# Fitting an antibody Fv to a DUF3862 domain

The surface covered by this antibody is a set of strands and their neighboring loops, where methionine, valine and phenylalanine side chains lie among asparagines and a lysine. It belongs to a DUF3862 domain-containing protein from Lacticaseibacillus pantheris, and the sequence shown may be just one domain. All structures and binding outcomes here are computed predictions, with nothing measured at the bench.

Target sequence: MKTDRKNDITLDAYNKITTSTSYDDVNKQLGEPNSINESVFSGTTTLIAVYMNKDMTQFATITFTNNAVSSKTETNLK

Starting Fv: VH: EVQLVQSGAEVKKPGASVKVSCKASGFTFTDGYYHWVRQRPGQGLEWIGWIYPGDGDTMFDPKFQGKARITVDASISTAYLELSRLRSDDTAVYYCSRYILDYWGQGTLVTVSS VL: AVVMTQTPLSLPVTLGQPASISCKSSQSLVASEGATLLNWFQQRPGQSPKRLIYLLYIRDSGVPDRFSGSGSGTDFTLKISRVEAEDLGVYYCWQGMGTPPTFGQGTKLEIK

A model of the two together, with the target as the first chain:
Amino acid sequence: MKTDRKNDITLDAYNKITTSTSYDDVNKQLGEPNSINESVFSGTTTLIAVYMNKDMTQFATITFTNNAVSSKTETNLK
Amino acid sequence: EVQLVQSGAEVKKPGASVKVSCKASGFTFTDGYYHWVRQRPGQGLEWIGWIYPGDGDTMFDPKFQGKARITVDASISTAYLELSRLRSDDTAVYYCSRYILDYWGQGTLVTVSS
Amino acid sequence: AVVMTQTPLSLPVTLGQPASISCKSSQSLVASEGATLLNWFQQRPGQSPKRLIYLLYIRDSGVPDRFSGSGSGTDFTLKISRVEAEDLGVYYCWQGMGTPPTFGQGTKLEIK
């Protein structure tokens, strides 16, 4: 019996993430990230979150500046 | 705080089996994959395999196929590595790690000697 | 399987000087766009490995900025701008782009 606590991210779901979407709203859409890195420089908070599929070669990297998506990249999402 | 705590050292004779545990705490156990990595004395790191606790799927480096088995008990947030038909060259420290290898257990020394 | 070849295997250094460690993959680790799953690890004597850098260039929290990762295709580099005594140990690259994931053989950073 299989139990899947997190759905895989589709390319379509990734493409729907827009600039200025909040961290919480991205997580509602993609699930919890598998890795986060947060830094603060000159009052600006940058958070880099990695959202991994079960196939580890498929993932999205989303950067948040002050809690809003500022950039995103994907690798091998379908 | 994220922790991966492994079971203690084991001494085994050739031909025996061993089961090493890796207990996770400080995060949701089923959110990603867990890896096992071998390091023989004086040598580098060798990836053994991983398990995805959400559905129990595993993958192994071909050289460990049939030698290693990886399982989980999600009720106690624990992953296991079982090695069968032990030989002296299975003597090594065995590490568990999570996700994309961001946190590592302390390692478990398995010694195989006659 | 993707073979990761590190050079040099032993790197004697003078404290305060830069160090550079190369990792070459037997196959291109190119994604169409986005990051490459290429990590660097440090193992100090008697300790578990510690991740320093992931996704090619992202430093883990608490890792000094004298460490940097770079590269593309088949050629990847870890640089230490000024080696300190705490940096001594063995460094490994790791790729998760191909199946199975694989480590390089390690580079021992030691005092000359």

Residues are numbered sequentially along each chain, not by an antibody scheme. Binder residues are labeled VH or VL.

In the starting model, VH Tyr33, Tyr52, Asp55 and Asp57 gather around target Lys54, while CDR-H3 meets target Asn34 and Met52. VL covers much of the nonpolar patch formed by target Val50, Met52, Met56 and Phe59. Each mutant is compared with the parent sequence, the best design up to that point.

## 1. VL Tyr54 to Asp

Changing VL Tyr54 to Asp is expected to reduce affinity. This framework tyrosine only grazes target Ser35, Ile36, Asn37 and Val50, yet the mutant cannot be placed reliably on the target. A short, charged side chain may be a poor match for those uncharged neighbors. The parent sequence stays.

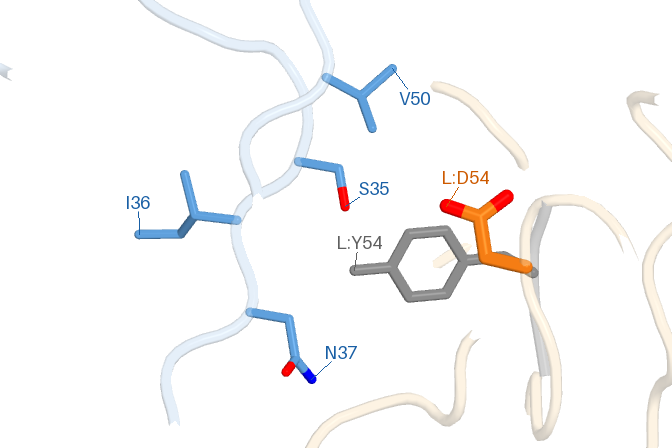
VL Tyr54 (old side chain, gray) to Asp (new, orange), overlaid on the parent pose beside target Ser35, Ile36, Asn37 and Val50 (blue). Here and below, any dashes link polar atoms that lie close in one sampled model; only those that persist from model to model count as bonds in the text.

## 2. VH Tyr99 to Phe

With VH Tyr99 to Phe, predicted affinity increases greatly. The CDR-H3 tyrosine rests against target Asn34, whereas phenylalanine contacts both Asn34 and Met52. Removing the hydroxyl plausibly suits the ring to the edge of the nonpolar patch.

The Fv also shifts. VH Tyr33 gains a hydrogen bond to the backbone of target Lys54 and VL Met97 meets target Thr57, while VL Leu37 leaves target Phe59 and VL Trp94 leaves target Met56. This mutant becomes the parent sequence.

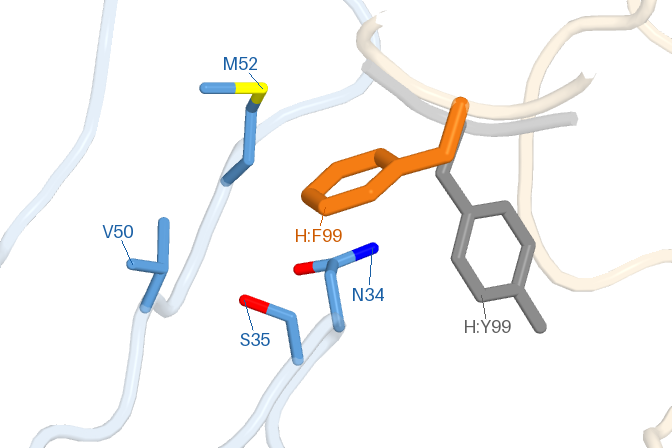
VH Tyr99 to Phe, with target Asn34, Ser35, Val50 and Met52.

## 3. VH Tyr33 to Arg

VH Tyr33 to Arg makes a much poorer predicted binder and is dropped. In CDR-H1, the tyrosine lies against target Lys54 and Met56 and hydrogen bonds to the lysine's backbone. The model finds no dependable pose with arginine, perhaps because it removes the ring and brings a positive charge near that lysine.

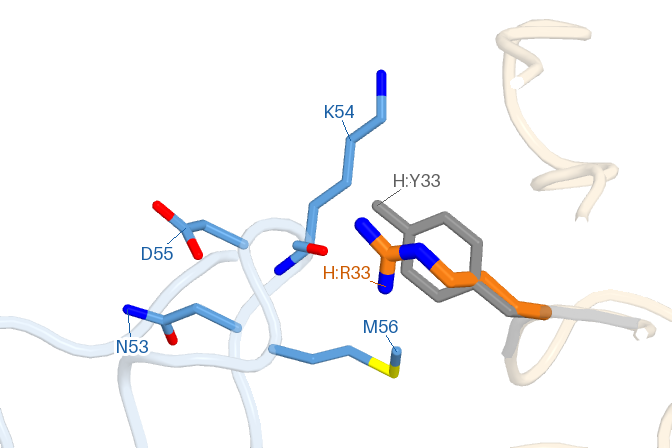
VH Tyr33 to Arg, overlaid on the parent pose, with target Asn53, Lys54, Asp55 and Met56.

## 4. VL Ala35 to Pro

Predicted affinity decreases sharply on mutating VL Ala35 to Pro. Both residues touch target Phe59 from CDR-L1, but only alanine makes a backbone hydrogen bond to target Thr75. Proline has no amide hydrogen and restricts the loop, either of which could explain that loss.

The pose moves as well, separating VH Trp50 from target Met56, VH Phe99 from target Met52 and VL Leu55 from target Val50. Alanine is kept.

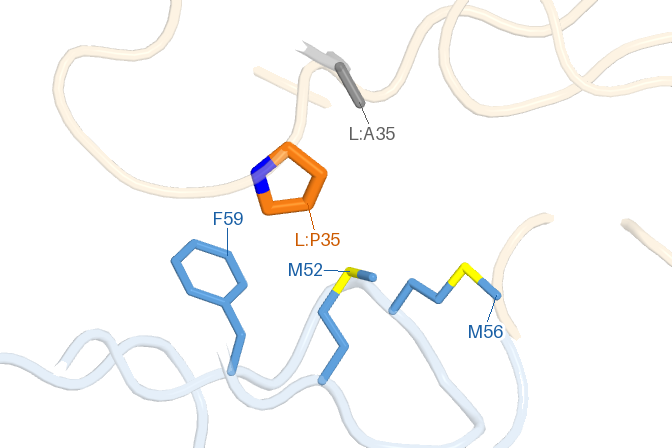
VL Ala35 to Pro, with the parent overlaid on the mutant pose near target Met52, Met56 and Phe59.

## 5. VH Tyr33 to Glu

An Fv carrying VH Tyr33 to Glu is far less likely to bind, by the model, and no convincing complex emerges. A negative charge might seem a natural partner for target Lys54, but both charges have now fared badly here. That suggests the tyrosine's fit against target Lys54 and Met56, along with its hydrogen bond, is what counts. It stays in place.

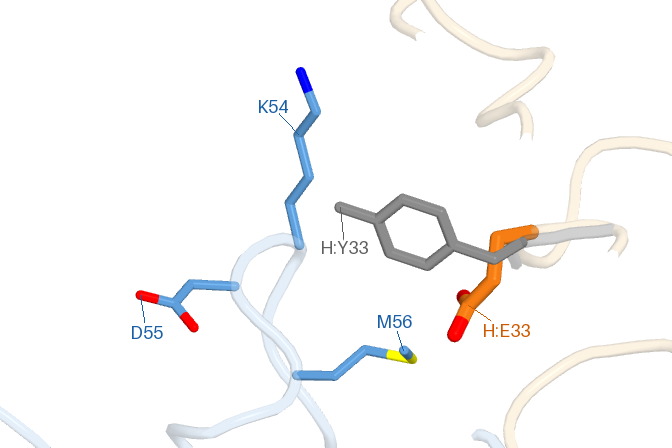
VH Tyr33 to Glu, overlaid on the parent pose, with target Lys54, Asp55 and Met56.

## 6. VH Thr30 to Glu, VH Asp55 to Leu, VL Ser61 to Ala

Together, VH Thr30 to Glu, VH Asp55 to Leu and VL Ser61 to Ala are expected to reduce affinity severely. In the parent sequence, VH Thr30 has no lasting contact, VL Ser61 brushes target Asn37, and VH Asp55 in CDR-H2 forms a salt bridge with target Lys54. Losing that charge pair is a plausible cause, but the mutant's pose is uncertain and no mutation is tested alone. None is kept.

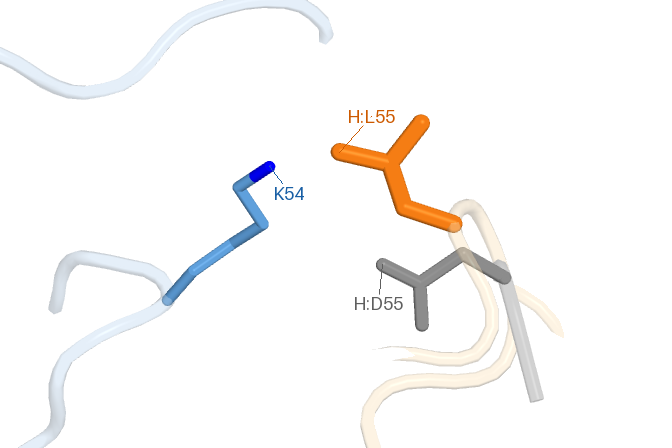
VH Asp55 to Leu, with target Lys54.

## 7. VL Ala35, Tyr54 and Asp60 to Ser

Mutating VL Ala35, Tyr54 and Asp60 all to Ser gives a far poorer predicted binder, so the parent sequence stands. VL Ala35 normally contacts target Phe59 and Thr75, while the other two sit lightly near target Asn37. The serines may remove useful nonpolar surface, although without a trustworthy pose the contacts cannot show this.

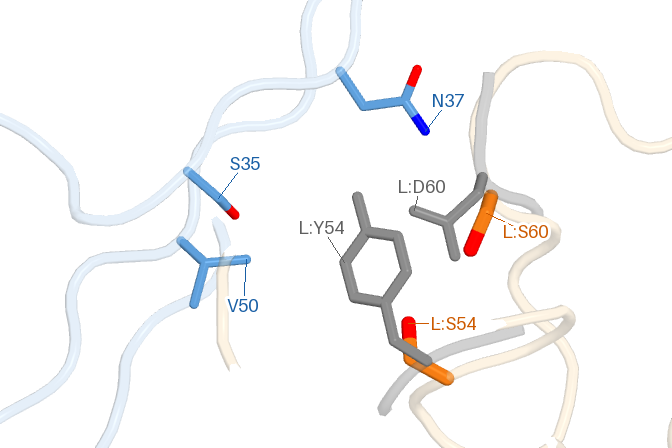
VL Tyr54 to Ser and VL Asp60 to Ser, overlaid on the parent pose, with target Ser35, Asn37 and Val50.

## 8. VH Phe99 to Pro, VL Leu55 to Phe, VL Asp60 to Asn

Predicted affinity falls steeply when VH Phe99 to Pro is combined with VL Leu55 to Phe and VL Asp60 to Asn. The set removes the ring beside target Asn34 and Met52 and enlarges the side chain facing target Val50 and Phe59. Either change could disturb packing across the patch. The mutant has no reliable placement and is discarded.

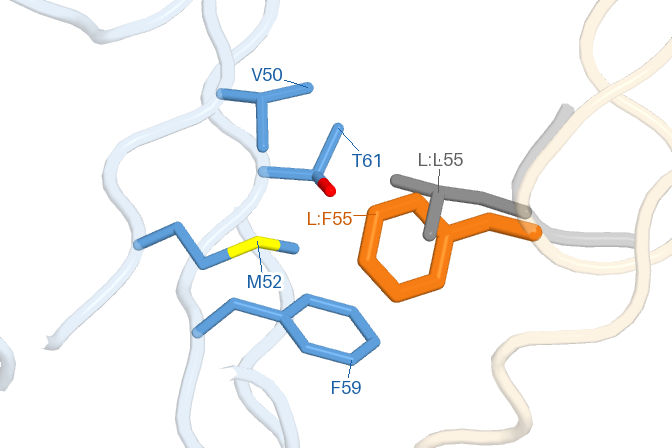
VL Leu55 to Phe, overlaid on the parent pose, with target Val50, Met52, Phe59 and Thr61.

## 9. VH Phe99 to His

VH Phe99 to His leaves the Fv less likely to bind, by the model. Histidine keeps the contact with target Asn34 but loses Met52, consistent with a preference for a nonpolar ring.

In the shifted pose, VL Leu55 loses target Val50 and VL Met97 loses target Thr57. VH Tyr52 reaches target Arg5 and VH Thr28 hydrogen bonds to target Glu32, but the like-charged VH Asp31 also approaches that glutamate. Phenylalanine is retained.

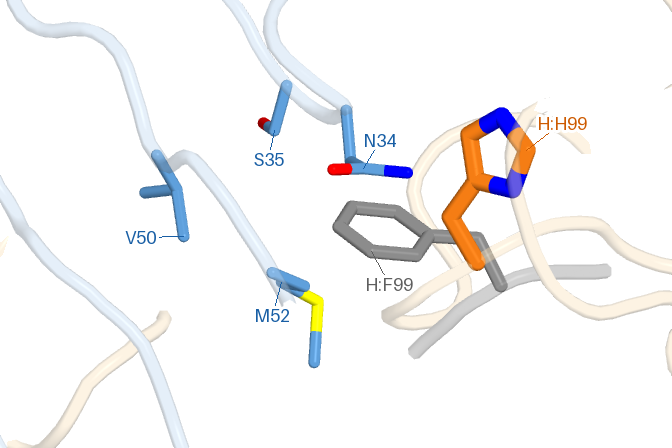
VH Phe99 to His, with target Asn34, Ser35, Val50 and Met52.

## 10. VL Leu55 to Pro

VL Leu55 to Pro is expected to reduce affinity greatly. This CDR-L2 leucine nestles against target Val50 and Phe59, a natural hydrophobic match. Proline probably fills that space less well and may distort the loop, and the model cannot settle on a complex. The parent sequence is unchanged.

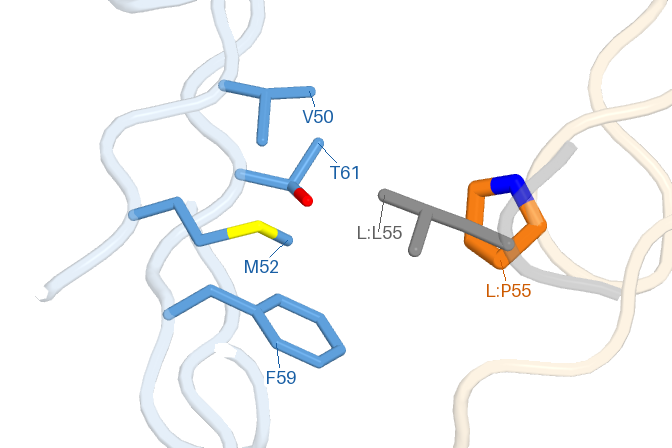
VL Leu55 to Pro, overlaid on the parent pose, with target Val50, Met52, Phe59 and Thr61.

## 11. VH Asp57 to Ser

A large decrease in predicted affinity follows VH Asp57 to Ser. Both side chains only skim target Lys54 from CDR-H2, though the mutant also loses the contact between VH Trp50 and target Met56. Aspartate may offer longer-range attraction to the lysine, but the contacts do not explain a loss this big. The mutation is dropped.

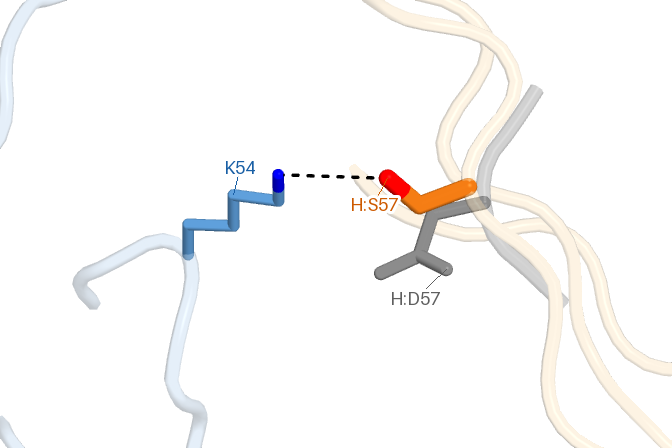
VH Asp57 to Ser, with target Lys54.

## 12. VH Phe99 to Tyr, VL Ala35 to Lys, VL Leu37 to Phe

The mutant with VH Phe99 to Tyr, VL Ala35 to Lys and VL Leu37 to Phe is a much poorer predicted binder. It restores a tyrosine that already compared badly with phenylalanine, and adds bulk where CDR-L1 meets target Phe59 and Met56. Crowding may contribute, but the pose is too uncertain to tell. All three mutations are left behind.

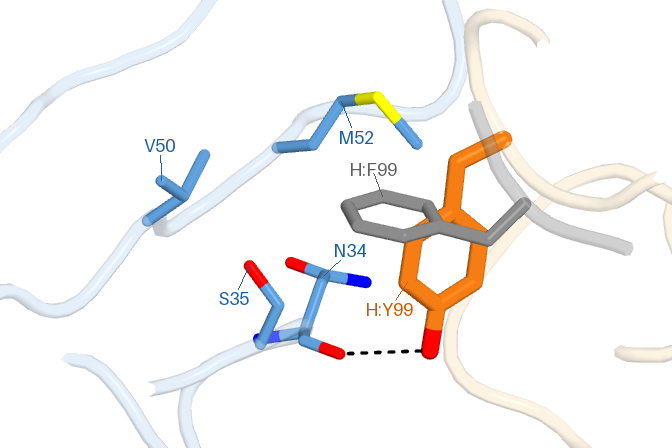
VH Phe99 to Tyr, with target Asn34, Ser35, Val50 and Met52.

## 13. VL Ser32 to Asn

VL Ser32 to Asn is expected to enhance affinity. Neither residue holds a consistent contact with the target from this CDR-L1 position, so the interface offers no direct explanation. The mutation joins VH Phe99 in the parent sequence.

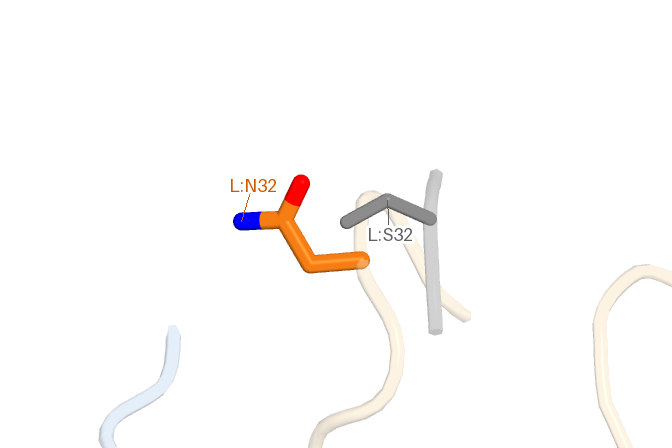
VL Ser32 to Asn, with no target residue near enough to be drawn.

## 14. VH Tyr33 to Ile, VH Phe99 to Gly, VL Arg59 to Ile

With VH Tyr33 to Ile, VH Phe99 to Gly and VL Arg59 to Ile, the Fv is far less likely to bind, by the model. The rings that cover target Lys54, Met56, Asn34 and Met52 disappear, and a CDR-L2 residue whose backbone bonds to target Asn37 is replaced. Lost aromatic packing could be why no credible pose remains, though the effects cannot be separated. The parent sequence is retained.

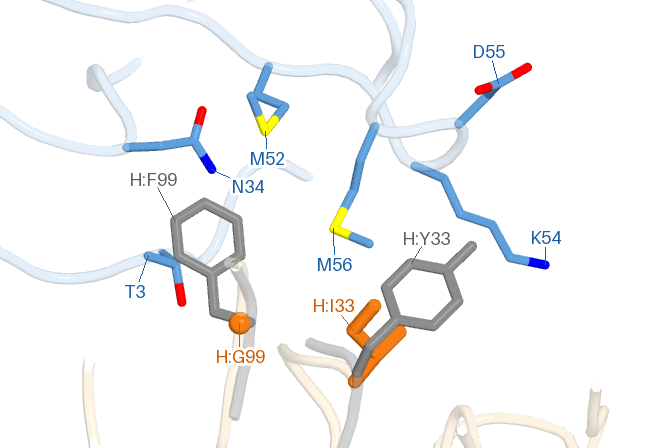
VH Tyr33 to Ile and VH Phe99 to Gly, overlaid on the parent pose, with target residues including Asn34, Met52, Lys54 and Met56.

## 15. VH Asp31 to Ser, VH Gly32 to Asn, VL Leu37 to Asn

Predicted affinity increases with VH Asp31 to Ser, VH Gly32 to Asn and VL Leu37 to Asn. The two CDR-H1 positions have no stable contacts in the parent sequence. Now the backbone of VH Ser31 hydrogen bonds to target Asn34, and VH Asn32 lies against the same residue, bonding to its backbone and side chain. VL Asn37 trades leucine's packing against target Met56 for a hydrogen bond to that methionine's backbone.

As the pose adjusts, VH Thr28 bonds to target Glu32, VH Tyr33 bonds to the backbone of target Asn53, and VH Asp57 closes on target Lys54. VL Tyr54 lets go of target Ser35, and VL Leu55 of target Met52. The new hydrogen bonds probably help, but credit belongs to the set, which is carried forward whole.

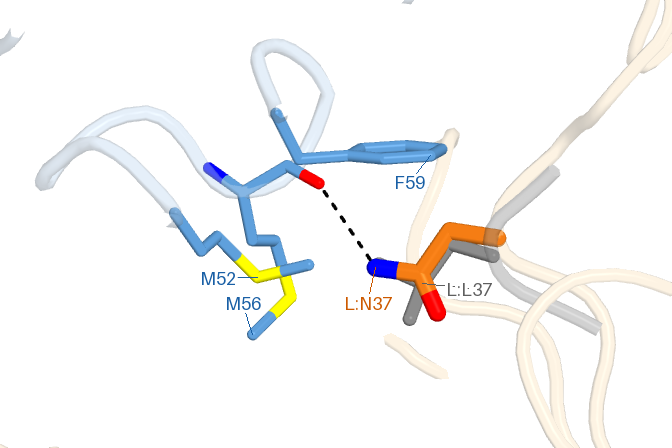
VL Leu37 to Asn, with target Met52, Met56 and Phe59.

## 16. VH Arg98 to Trp, VH Phe99 to Tyr, VL Ser61 to Asp

Combining VH Arg98 to Trp, VH Phe99 to Tyr and VL Ser61 to Asp yields a poorer predicted binder. VH Trp98 loses arginine's hydrogen bond to the backbone of target Asn34. VL Asp61 loses serine's bond to the backbone of target Glu38 and merely grazes target Asn37. The pose shifts, breaking bonds from CDR-H1 to target Glu32 and Asn34.

VH Tyr99 does bond to target Asn34 and contacts target Met52 and Met56, while VL gains contacts with target Ser35, Asn37 and Met52. These gains apparently do not offset the losses, and the parent sequence stays.

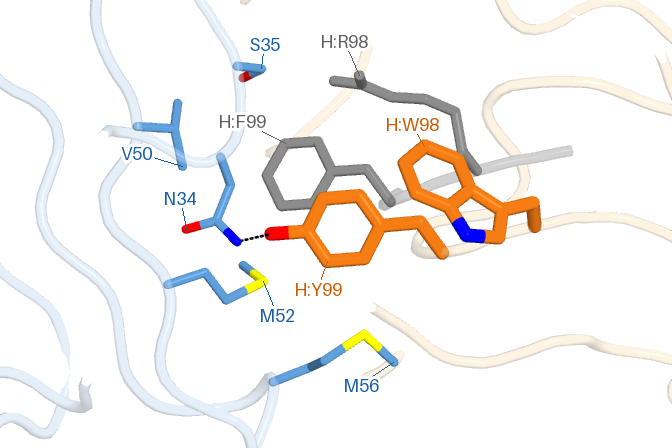
VH Phe99 to Tyr and VH Arg98 to Trp, with target Asn34, Ser35, Val50, Met52 and Met56.

## What this target wants from a binder

The best design is mutant 15, a far better predicted binder than the starting Fv, with a confidently modelled interface. It carries VH Asp31 to Ser, Gly32 to Asn and Tyr99 to Phe, plus VL Ser32 to Asn and Leu37 to Asn. In this complex VL Asn32 does reach the target, at Asn76.

Final Fv: VH: EVQLVQSGAEVKKPGASVKVSCKASGFTFTSNYYHWVRQRPGQGLEWIGWIYPGDGDTMFDPKFQGKARITVDASISTAYLELSRLRSDDTAVYYCSRFILDYWGQGTLVTVSS VL: AVVMTQTPLSLPVTLGQPASISCKSSQSLVANEGATNLNWFQQRPGQSPKRLIYLLYIRDSGVPDRFSGSGSGTDFTLKISRVEAEDLGVYYCWQGMGTPPTFGQGTKLEIK

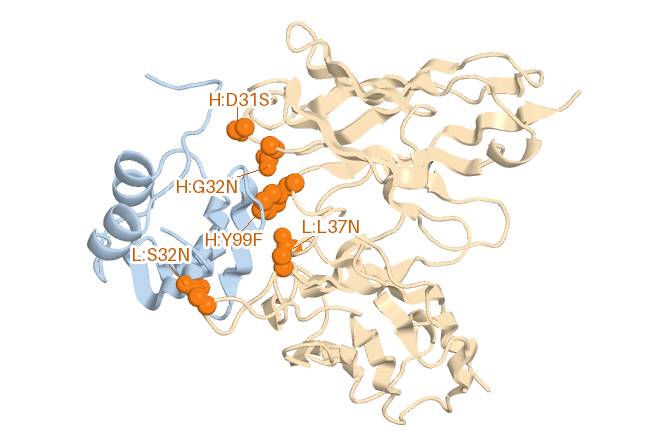
The final complex, with the target pale blue, the binder pale orange and side chains that differ from the start as orange spheres.

The predictions favor nonpolar side chains over target Val50, Met52 and Phe59: phenylalanine rather than tyrosine or histidine at VH 99, and leucine at VL 55. They also favor alanine at VL 35, with its backbone free to bond to target Thr75. Around target Lys54 and Met56, they favor tyrosine at VH 33 and aspartate at VH 57, and probably aspartate at VH 55.

Along the polar border, the favored design keeps VL Tyr54 beside target Asn37 and offers target Asn34 hydrogen bonds from VH Ser31, Asn32 and Arg98, though those three were only tested in combinations. The changes to avoid, by the model, are a charged residue at VH 33, aspartate at VL 54, and proline at VL 35 or VL 55.